Engineer: The target is profilin from Entamoeba invadens: MAWEQYVDSFLLGCEKGNGGAIVGYDGLVWSCFSNANFGLTQEEAKTLAKSAAGNIENLKTVDLIVGGKKFEITHVDTEKNCATAKHEDGGLSMYKTKKTLVIGFYANNNTTPEQNAEATYHCAKYMLDLDY

The starting minibinder is: QNEFQRRIRRLRRRARRRALAIVRRLNRTDDPEELERLEEELDRVFAEFMKEMIPLAEKHAAALAAQ

Modelled complex:
Amino acid sequence: MAWEQYVDSFLLGCEKGNGGAIVGYDGLVWSCFSNANFGLTQEEAKTLAKSAAGNIENLKTVDLIVGGKKFEITHVDTEKNCATAKHEDGGLSMYKTKKTLVIGFYANNNTTPEQNAEATYHCAKYMLDLDY
Amino acid sequence: QNEFQRRIRRLRRRARRRALAIVRRLNRTDDPEELERLEEELDRVFAEFMKEMIPLAEKHAAALAAQ
């Protein structure tokens, strides 16, 4: 059931308006599927990775800029190492792994925040299971 | 950096073609057992992409750190 969202965000290149990225804590973008609704610059990635490194709560203390859009943090869960955020036209789920921050983007009229979080976690779990 | 991006693009393109073939089959079937099997195939495509991508990313990150 959740395959549509994770496939769109992390395999198909955002065909249905969802997007995704995997960013190392050193700021290197390992993978990013960009479209008109979602992109991540090298500078944005470095800022986001530095902020999330160590503790997911650090995302509350910075301007969360992704694809030139400012997102507002809506929830942080330190036990699950994840956070969610919202912008006018869509939202994000973000999961920390040992070496990366995994980011899923959804467009409002396409995917629920819960579907986006599940899809993003699916990608992150694969990293976590490999100890990454 | 240019070499890393080329390799990642190649891996993504292959993974994308394989995923699209499976998605087309998913959209044409109502059989619950076939749906489960195809979802497992999609997970394998994703896993293979990740297994190839991760070492490339680590190698590239190490090379950048050594500069």

Analyst: All structures and binding effects here are computed rather than measured, and may be mistaken.

Engineer: What does M53E do in the first trial?

Analyst: Its predicted effect is negative. Met53, on binder helix 2, rests against the target's Trp30, whereas glutamate hydrogen-bonds to the target's Ser31. That bond probably cannot repay the loss of nonpolar packing, so the starting design remains the running best.

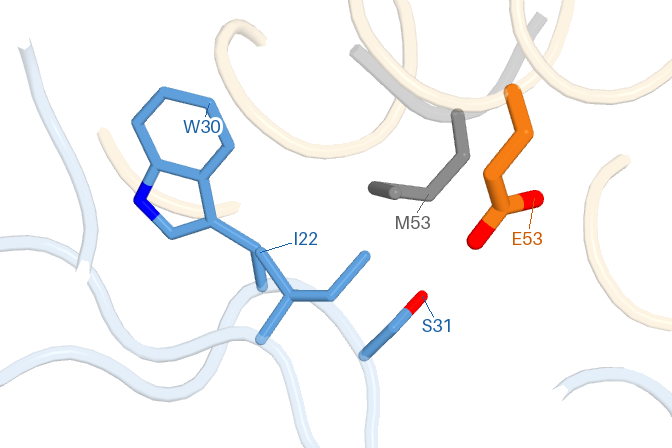
M53E near target Ile22, Trp30 and Ser31, with the old side chain gray, the new one orange and target residues blue. In every panel, a dashed line is a polar contact in that particular model; the discussion ignores those that don't recur across predictions.

Engineer: And K51Y, on the same helix?

Analyst: The prediction is essentially unchanged. Lysine has no steady partner, while tyrosine lies against the target's Tyr126 and Leu130. The added contact brings no evident gain, and lysine stays.

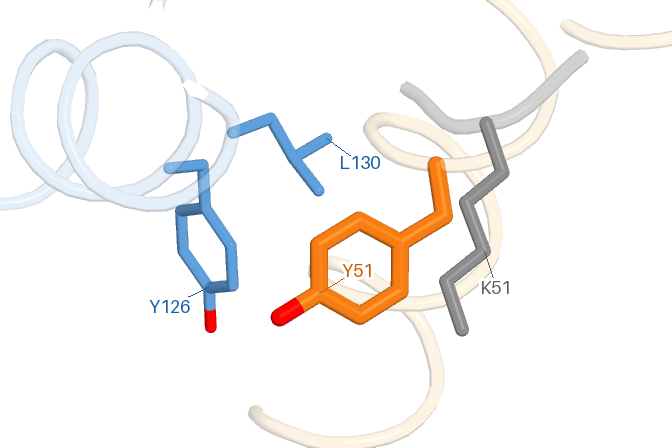
K51Y with target Tyr126 and Leu130.

Engineer: What about F4H together with A57G?

Analyst: The predicted effect is neutral, and neither is kept. Phe4, on binder helix 1, packs against the target's Leu28 and Trp30, but histidine only grazes Leu28. Glycine gives up alanine's contact with Trp30. New hydrogen bonds from binder Arg12 and His60 may offset these losses.

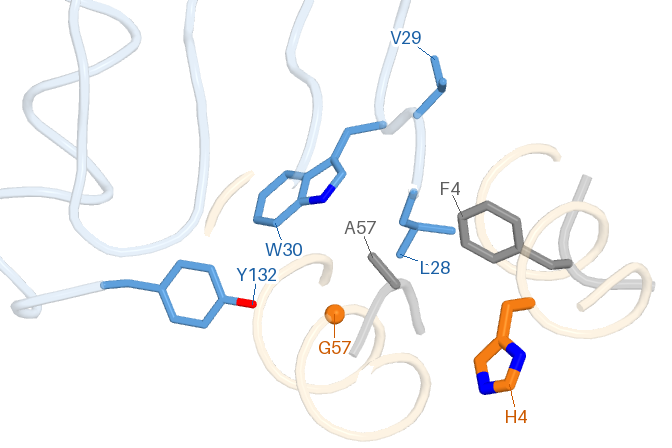
A57G and F4H with target Leu28, Val29, Trp30 and Tyr132.

Engineer: How does L26N with A57L fare?

Analyst: About level with the running best, which stands. Asparagine on helix 1 loses leucine's contact with the target's Trp3, while Leu57 meets the target's Trp30 as alanine does. The binder shifts and gains further packing on Trp30, so gains and losses may cancel.

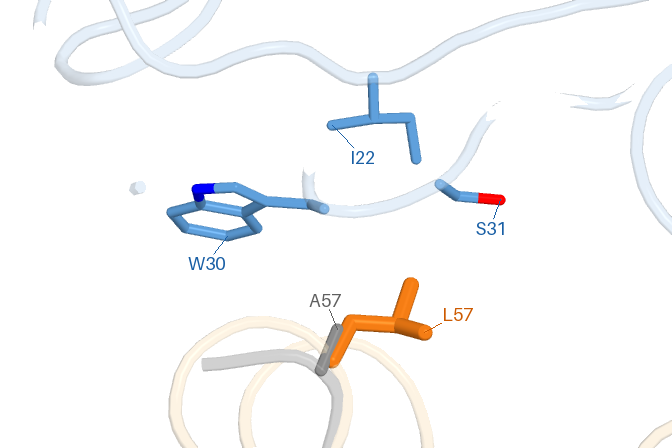
A57L near target Ile22, Trp30 and Ser31, with the old binder laid onto the new pose.

Engineer: What happens with L42H?

Analyst: The predicted effect is strongly negative. Leu42, on binder helix 2, sits against the target's Trp3 and Val7, and histidine yields no reliable pose. A polar ring presumably suits this greasy patch poorly, so leucine stays.

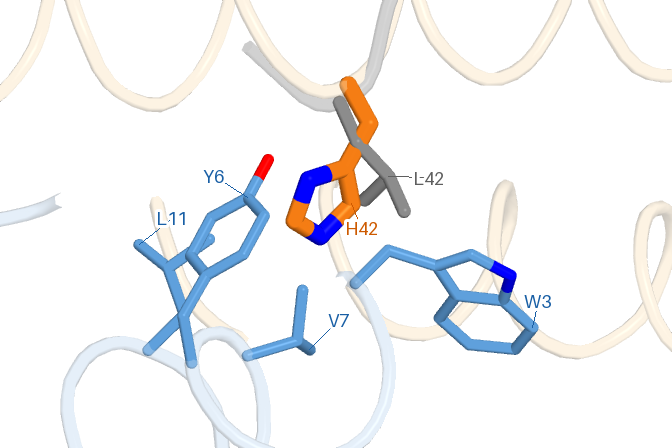
L42H laid onto the earlier pose, with target Trp3, Tyr6, Val7 and Leu11.

Engineer: And K51V combined with A57E?

Analyst: The pair has a large negative predicted effect and is dropped. Binder Lys51 has no steady contact to lose, while Ala57 touches the target's Trp30. A charge beside that ring could be costly, but the variant cannot be placed with confidence, and neither substitution is isolated.

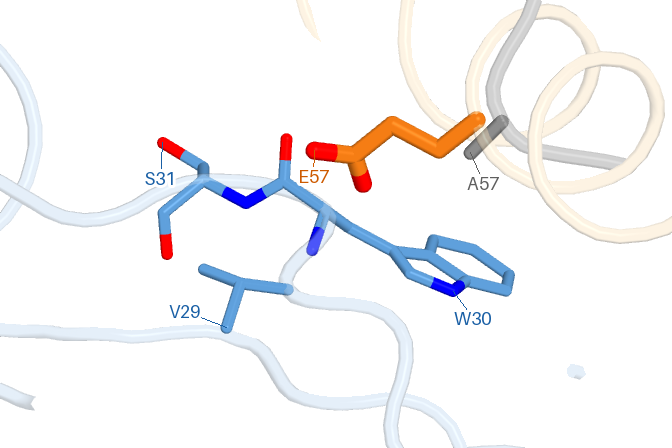
A57E laid onto the earlier pose, with target Val29, Trp30 and Ser31.

Engineer: What does L26M change?

Analyst: The prediction hardly moves. Methionine covers the target's Trp3 as leucine does, a like-for-like nonpolar exchange that is not carried forward.

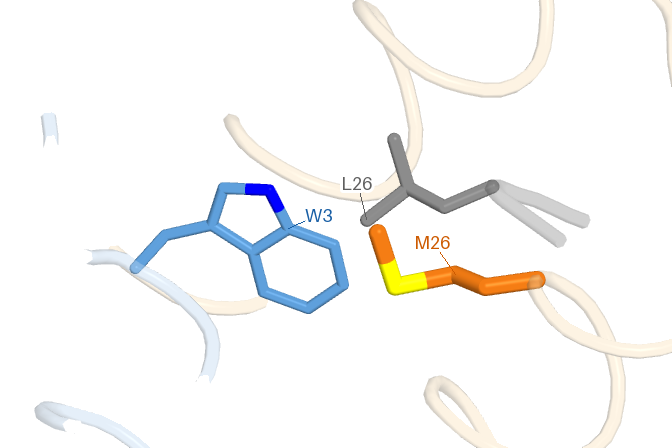
L26M with target Trp3.

Engineer: How about F4K?

Analyst: Here the predicted effect is positive, giving a new running best. Lysine abandons phenylalanine's packing on the target's Leu28 and Trp30 and finds no steady partner. Elsewhere, binder Phe49 reaches the target's Phe33 and binder Glu58 reaches Trp30, while other contacts lapse. These exchanges do not clearly explain the gain.

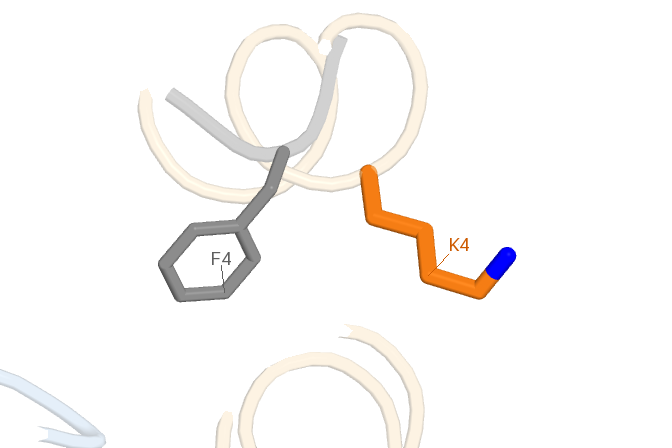
F4K with the old binder laid onto the new pose and no target residue close enough to draw.

Engineer: What follows from R16N, also on helix 1?

Analyst: A positive predicted effect, and it joins F4K in the running best. Arginine packs on the target's Leu12 and forms a salt bridge with its Glu15. Asparagine keeps the packing but trades the bridge for hydrogen bonds to the backbone of the target's Leu11 and Leu12. The pose shifts, bringing binder Met50 onto the target's Trp30, so a shorter side chain may let the helices settle differently.

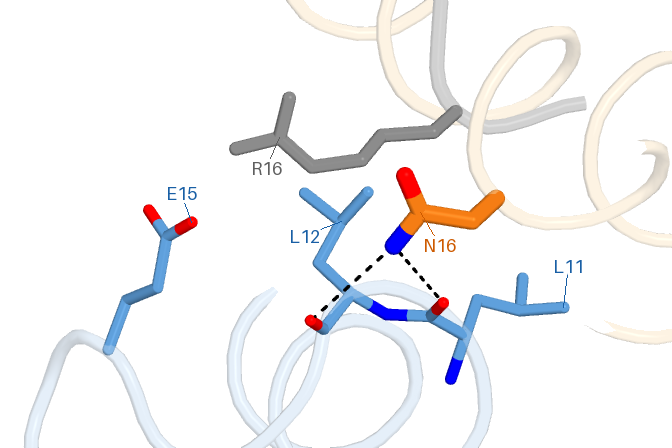
R16N with target Leu11, Leu12 and Glu15.

Engineer: What does M53V do?

Analyst: It comes out neutral in the prediction, and methionine stays. Valine still packs on the target's Trp30, suggesting that a smaller, branched nonpolar group is enough here.

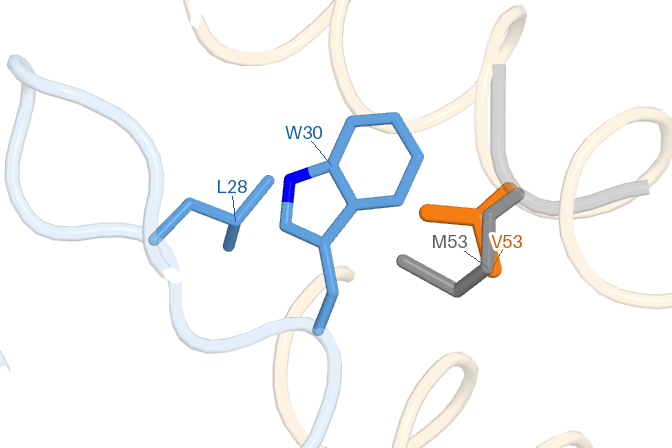
M53V with target Leu28 and Trp30.

Engineer: And F46L with M53A?

Analyst: Together their predicted effect is negative, so the running best holds. Phe46, on binder helix 2, touches the target's Tyr6, Leu11, Ile22, Cys123 and Tyr126. In a shifted pose, leucine loses Ile22 and Cys123 and picks up the target's Trp3, while Ala53 loses hold of the target's Trp30. Shrinking both may remove too much packing, though this trial cannot apportion the cost.

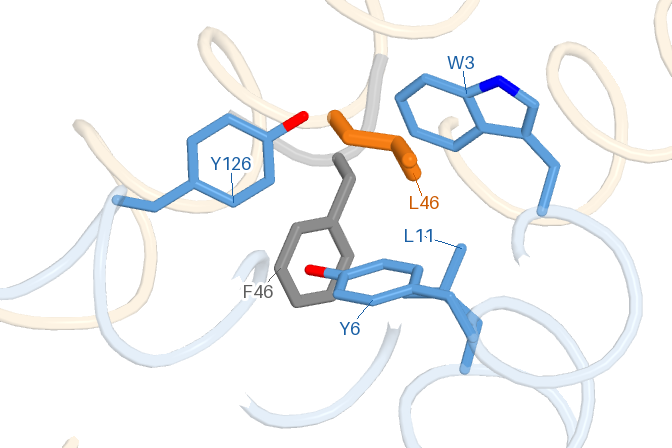
F46L near target Trp3, Tyr6, Leu11 and Tyr126, with the old binder laid onto the new pose.

Engineer: What about I8L, on helix 1?

Analyst: The effect is predicted to be sharply negative, and isoleucine stays. It only brushes the target's Leu28, Val29 and Trp30, and leucine makes no steady contact. Binder Arg12, Phe46 and Met50 also each lose a partner. The different branching may disturb how the helices sit, but such light contacts do not account for so large a drop.

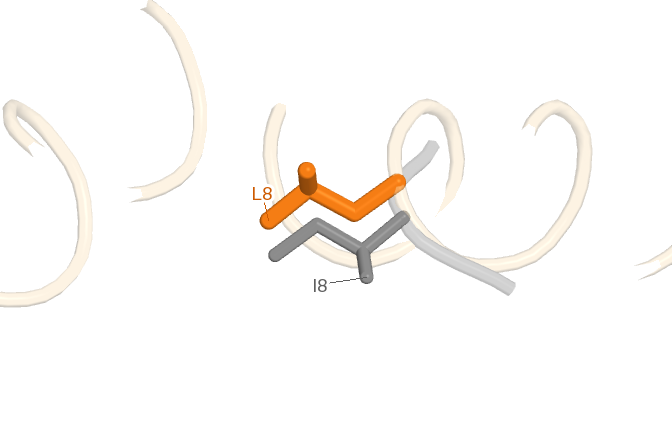
I8L with the old binder laid onto the new pose and no target residue close enough to draw.

Engineer: How does F46L do alongside K51Y?

Analyst: This pairing has a positive predicted effect, and both enter the running best. Leu46 keeps the target's Tyr6, Leu11 and Cys123 while releasing Ile22 and Tyr126. Tyr51 only skims the target's Leu130, which lysine packs against in the preceding design. Binder Asp43 gains a hydrogen bond to Tyr6, Phe49 meets the target's Trp30, and Met50 meets Cys123. Helix 2 may be better seated, but neither substitution is tested alone in this background, so the credit belongs to the pair.

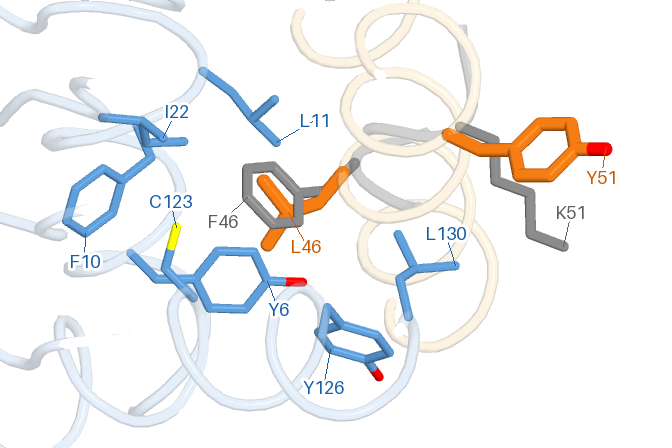
F46L and K51Y with target Tyr6, Phe10, Leu11, Ile22, Cys123, Tyr126 and Leu130.

Engineer: And M53A by itself?

Analyst: Negative, by the prediction, so methionine remains. Alanine still touches the target's Trp30, but a lone methyl group probably covers less of the ring than methionine or valine. Binder His60 also loses the target's Asp26.

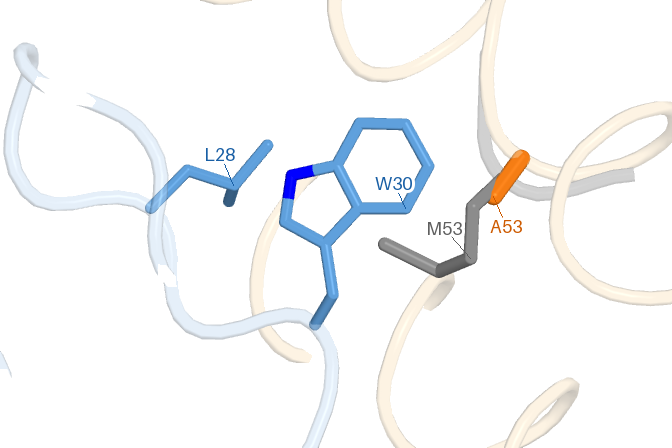
M53A with target Leu28 and Trp30.

Engineer: What comes of N16V?

Analyst: No appreciable predicted change, and asparagine stays. By now it makes only glancing contact with the target's Leu11 and Leu12. Valine packs on both, but the pose shifts and binder Ala19 loses them, perhaps an even trade. Asparagine's earlier backbone hydrogen bonds therefore seem dispensable.

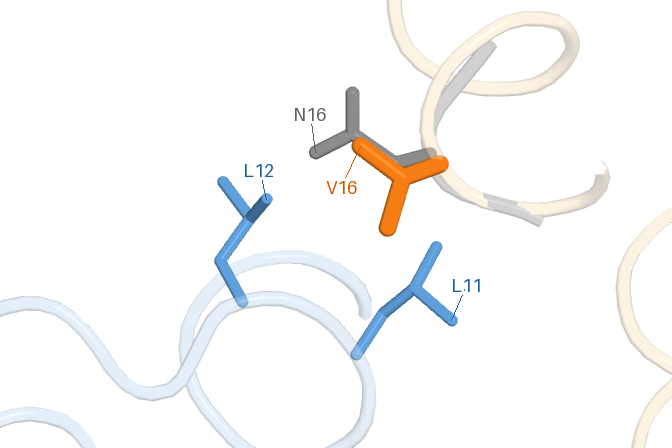
N16V near target Leu11 and Leu12, with the old binder laid onto the new pose.

Engineer: What about E58F, on helix 2?

Analyst: Its predicted effect is heavily negative, and it is discarded. Glutamate lies against the target's Tyr132, while phenylalanine leaves no trustworthy pose. A rigid ring may not fit there, or the charge may matter.

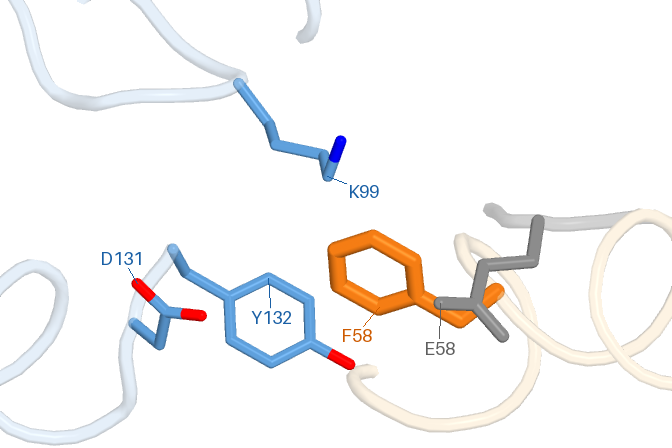
E58F with target Lys99, Asp131 and Tyr132.

Engineer: And V23F, on helix 1?

Analyst: The prediction shows a large negative effect, so valine stays. It packs on the target's Trp3, whereas phenylalanine lies against the target's Glu4, Val7 and Leu12 instead. Binder Leu26 also loses Trp3, and binder Asp43 loses its hydrogen bond to the target's Tyr6. The ring seems too bulky to preserve that fit.

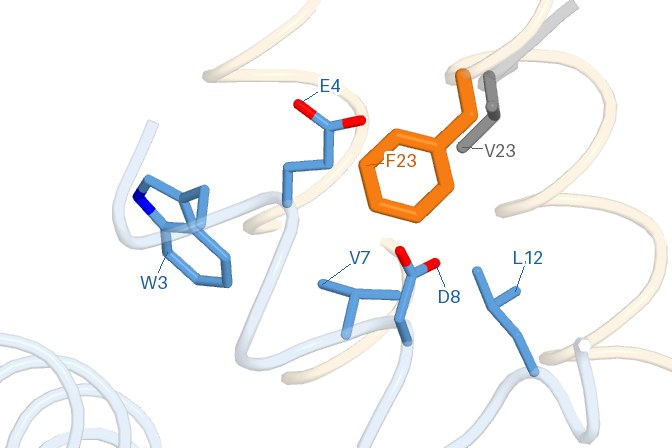
V23F with target Trp3, Glu4, Val7, Asp8 and Leu12.

Engineer: Which design is best overall?

Analyst: The one carrying F4K, R16N, F46L and K51Y. It is predicted to be far better than the start, with a confidently modelled interface: QNEKQRRIRRLRRRANRRALAIVRRLNRTDDPEELERLEEELDRVLAEFMYEMIPLAEKHAAALAAQ

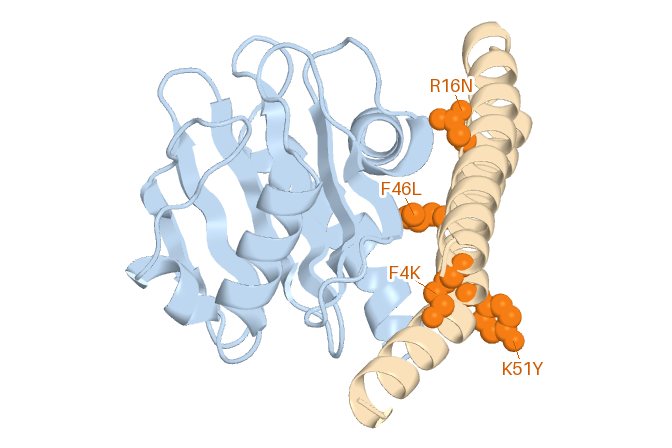
The final complex, with the target pale blue, the binder pale orange and side chains that differ from the start as orange spheres.

Engineer: What does this target want from a binder?

Analyst: The predictions favor closely fitted nonpolar side chains along its aromatic surface. Binder Val23, Leu26 and Leu42 gather around the target's Trp3, with position 26 the most forgiving. Binder Leu46, favored together with Tyr51, joins Met50 in covering the target's Tyr6, Leu11, Cys123, Tyr126 and Met127. Binder Asp43 adds hydrogen bonds to the target's Tyr6, His122 and Tyr126.

The target's Trp30 is met by binder Phe49, Ala57 and position 53, where methionine or valine does better than alanine or glutamate. Binder Ile54 and Glu58 lie against the target's Tyr132. On helix 1, the predictions prefer lysine to phenylalanine at 4, a short side chain at 16 and isoleucine at 8.

They disfavor histidine at 42, phenylalanine at 23 or 58, leucine at 8, and Val51 combined with Glu57. An added contact alone is no assurance of better predicted binding, since its value seems to depend on the neighboring contacts surviving.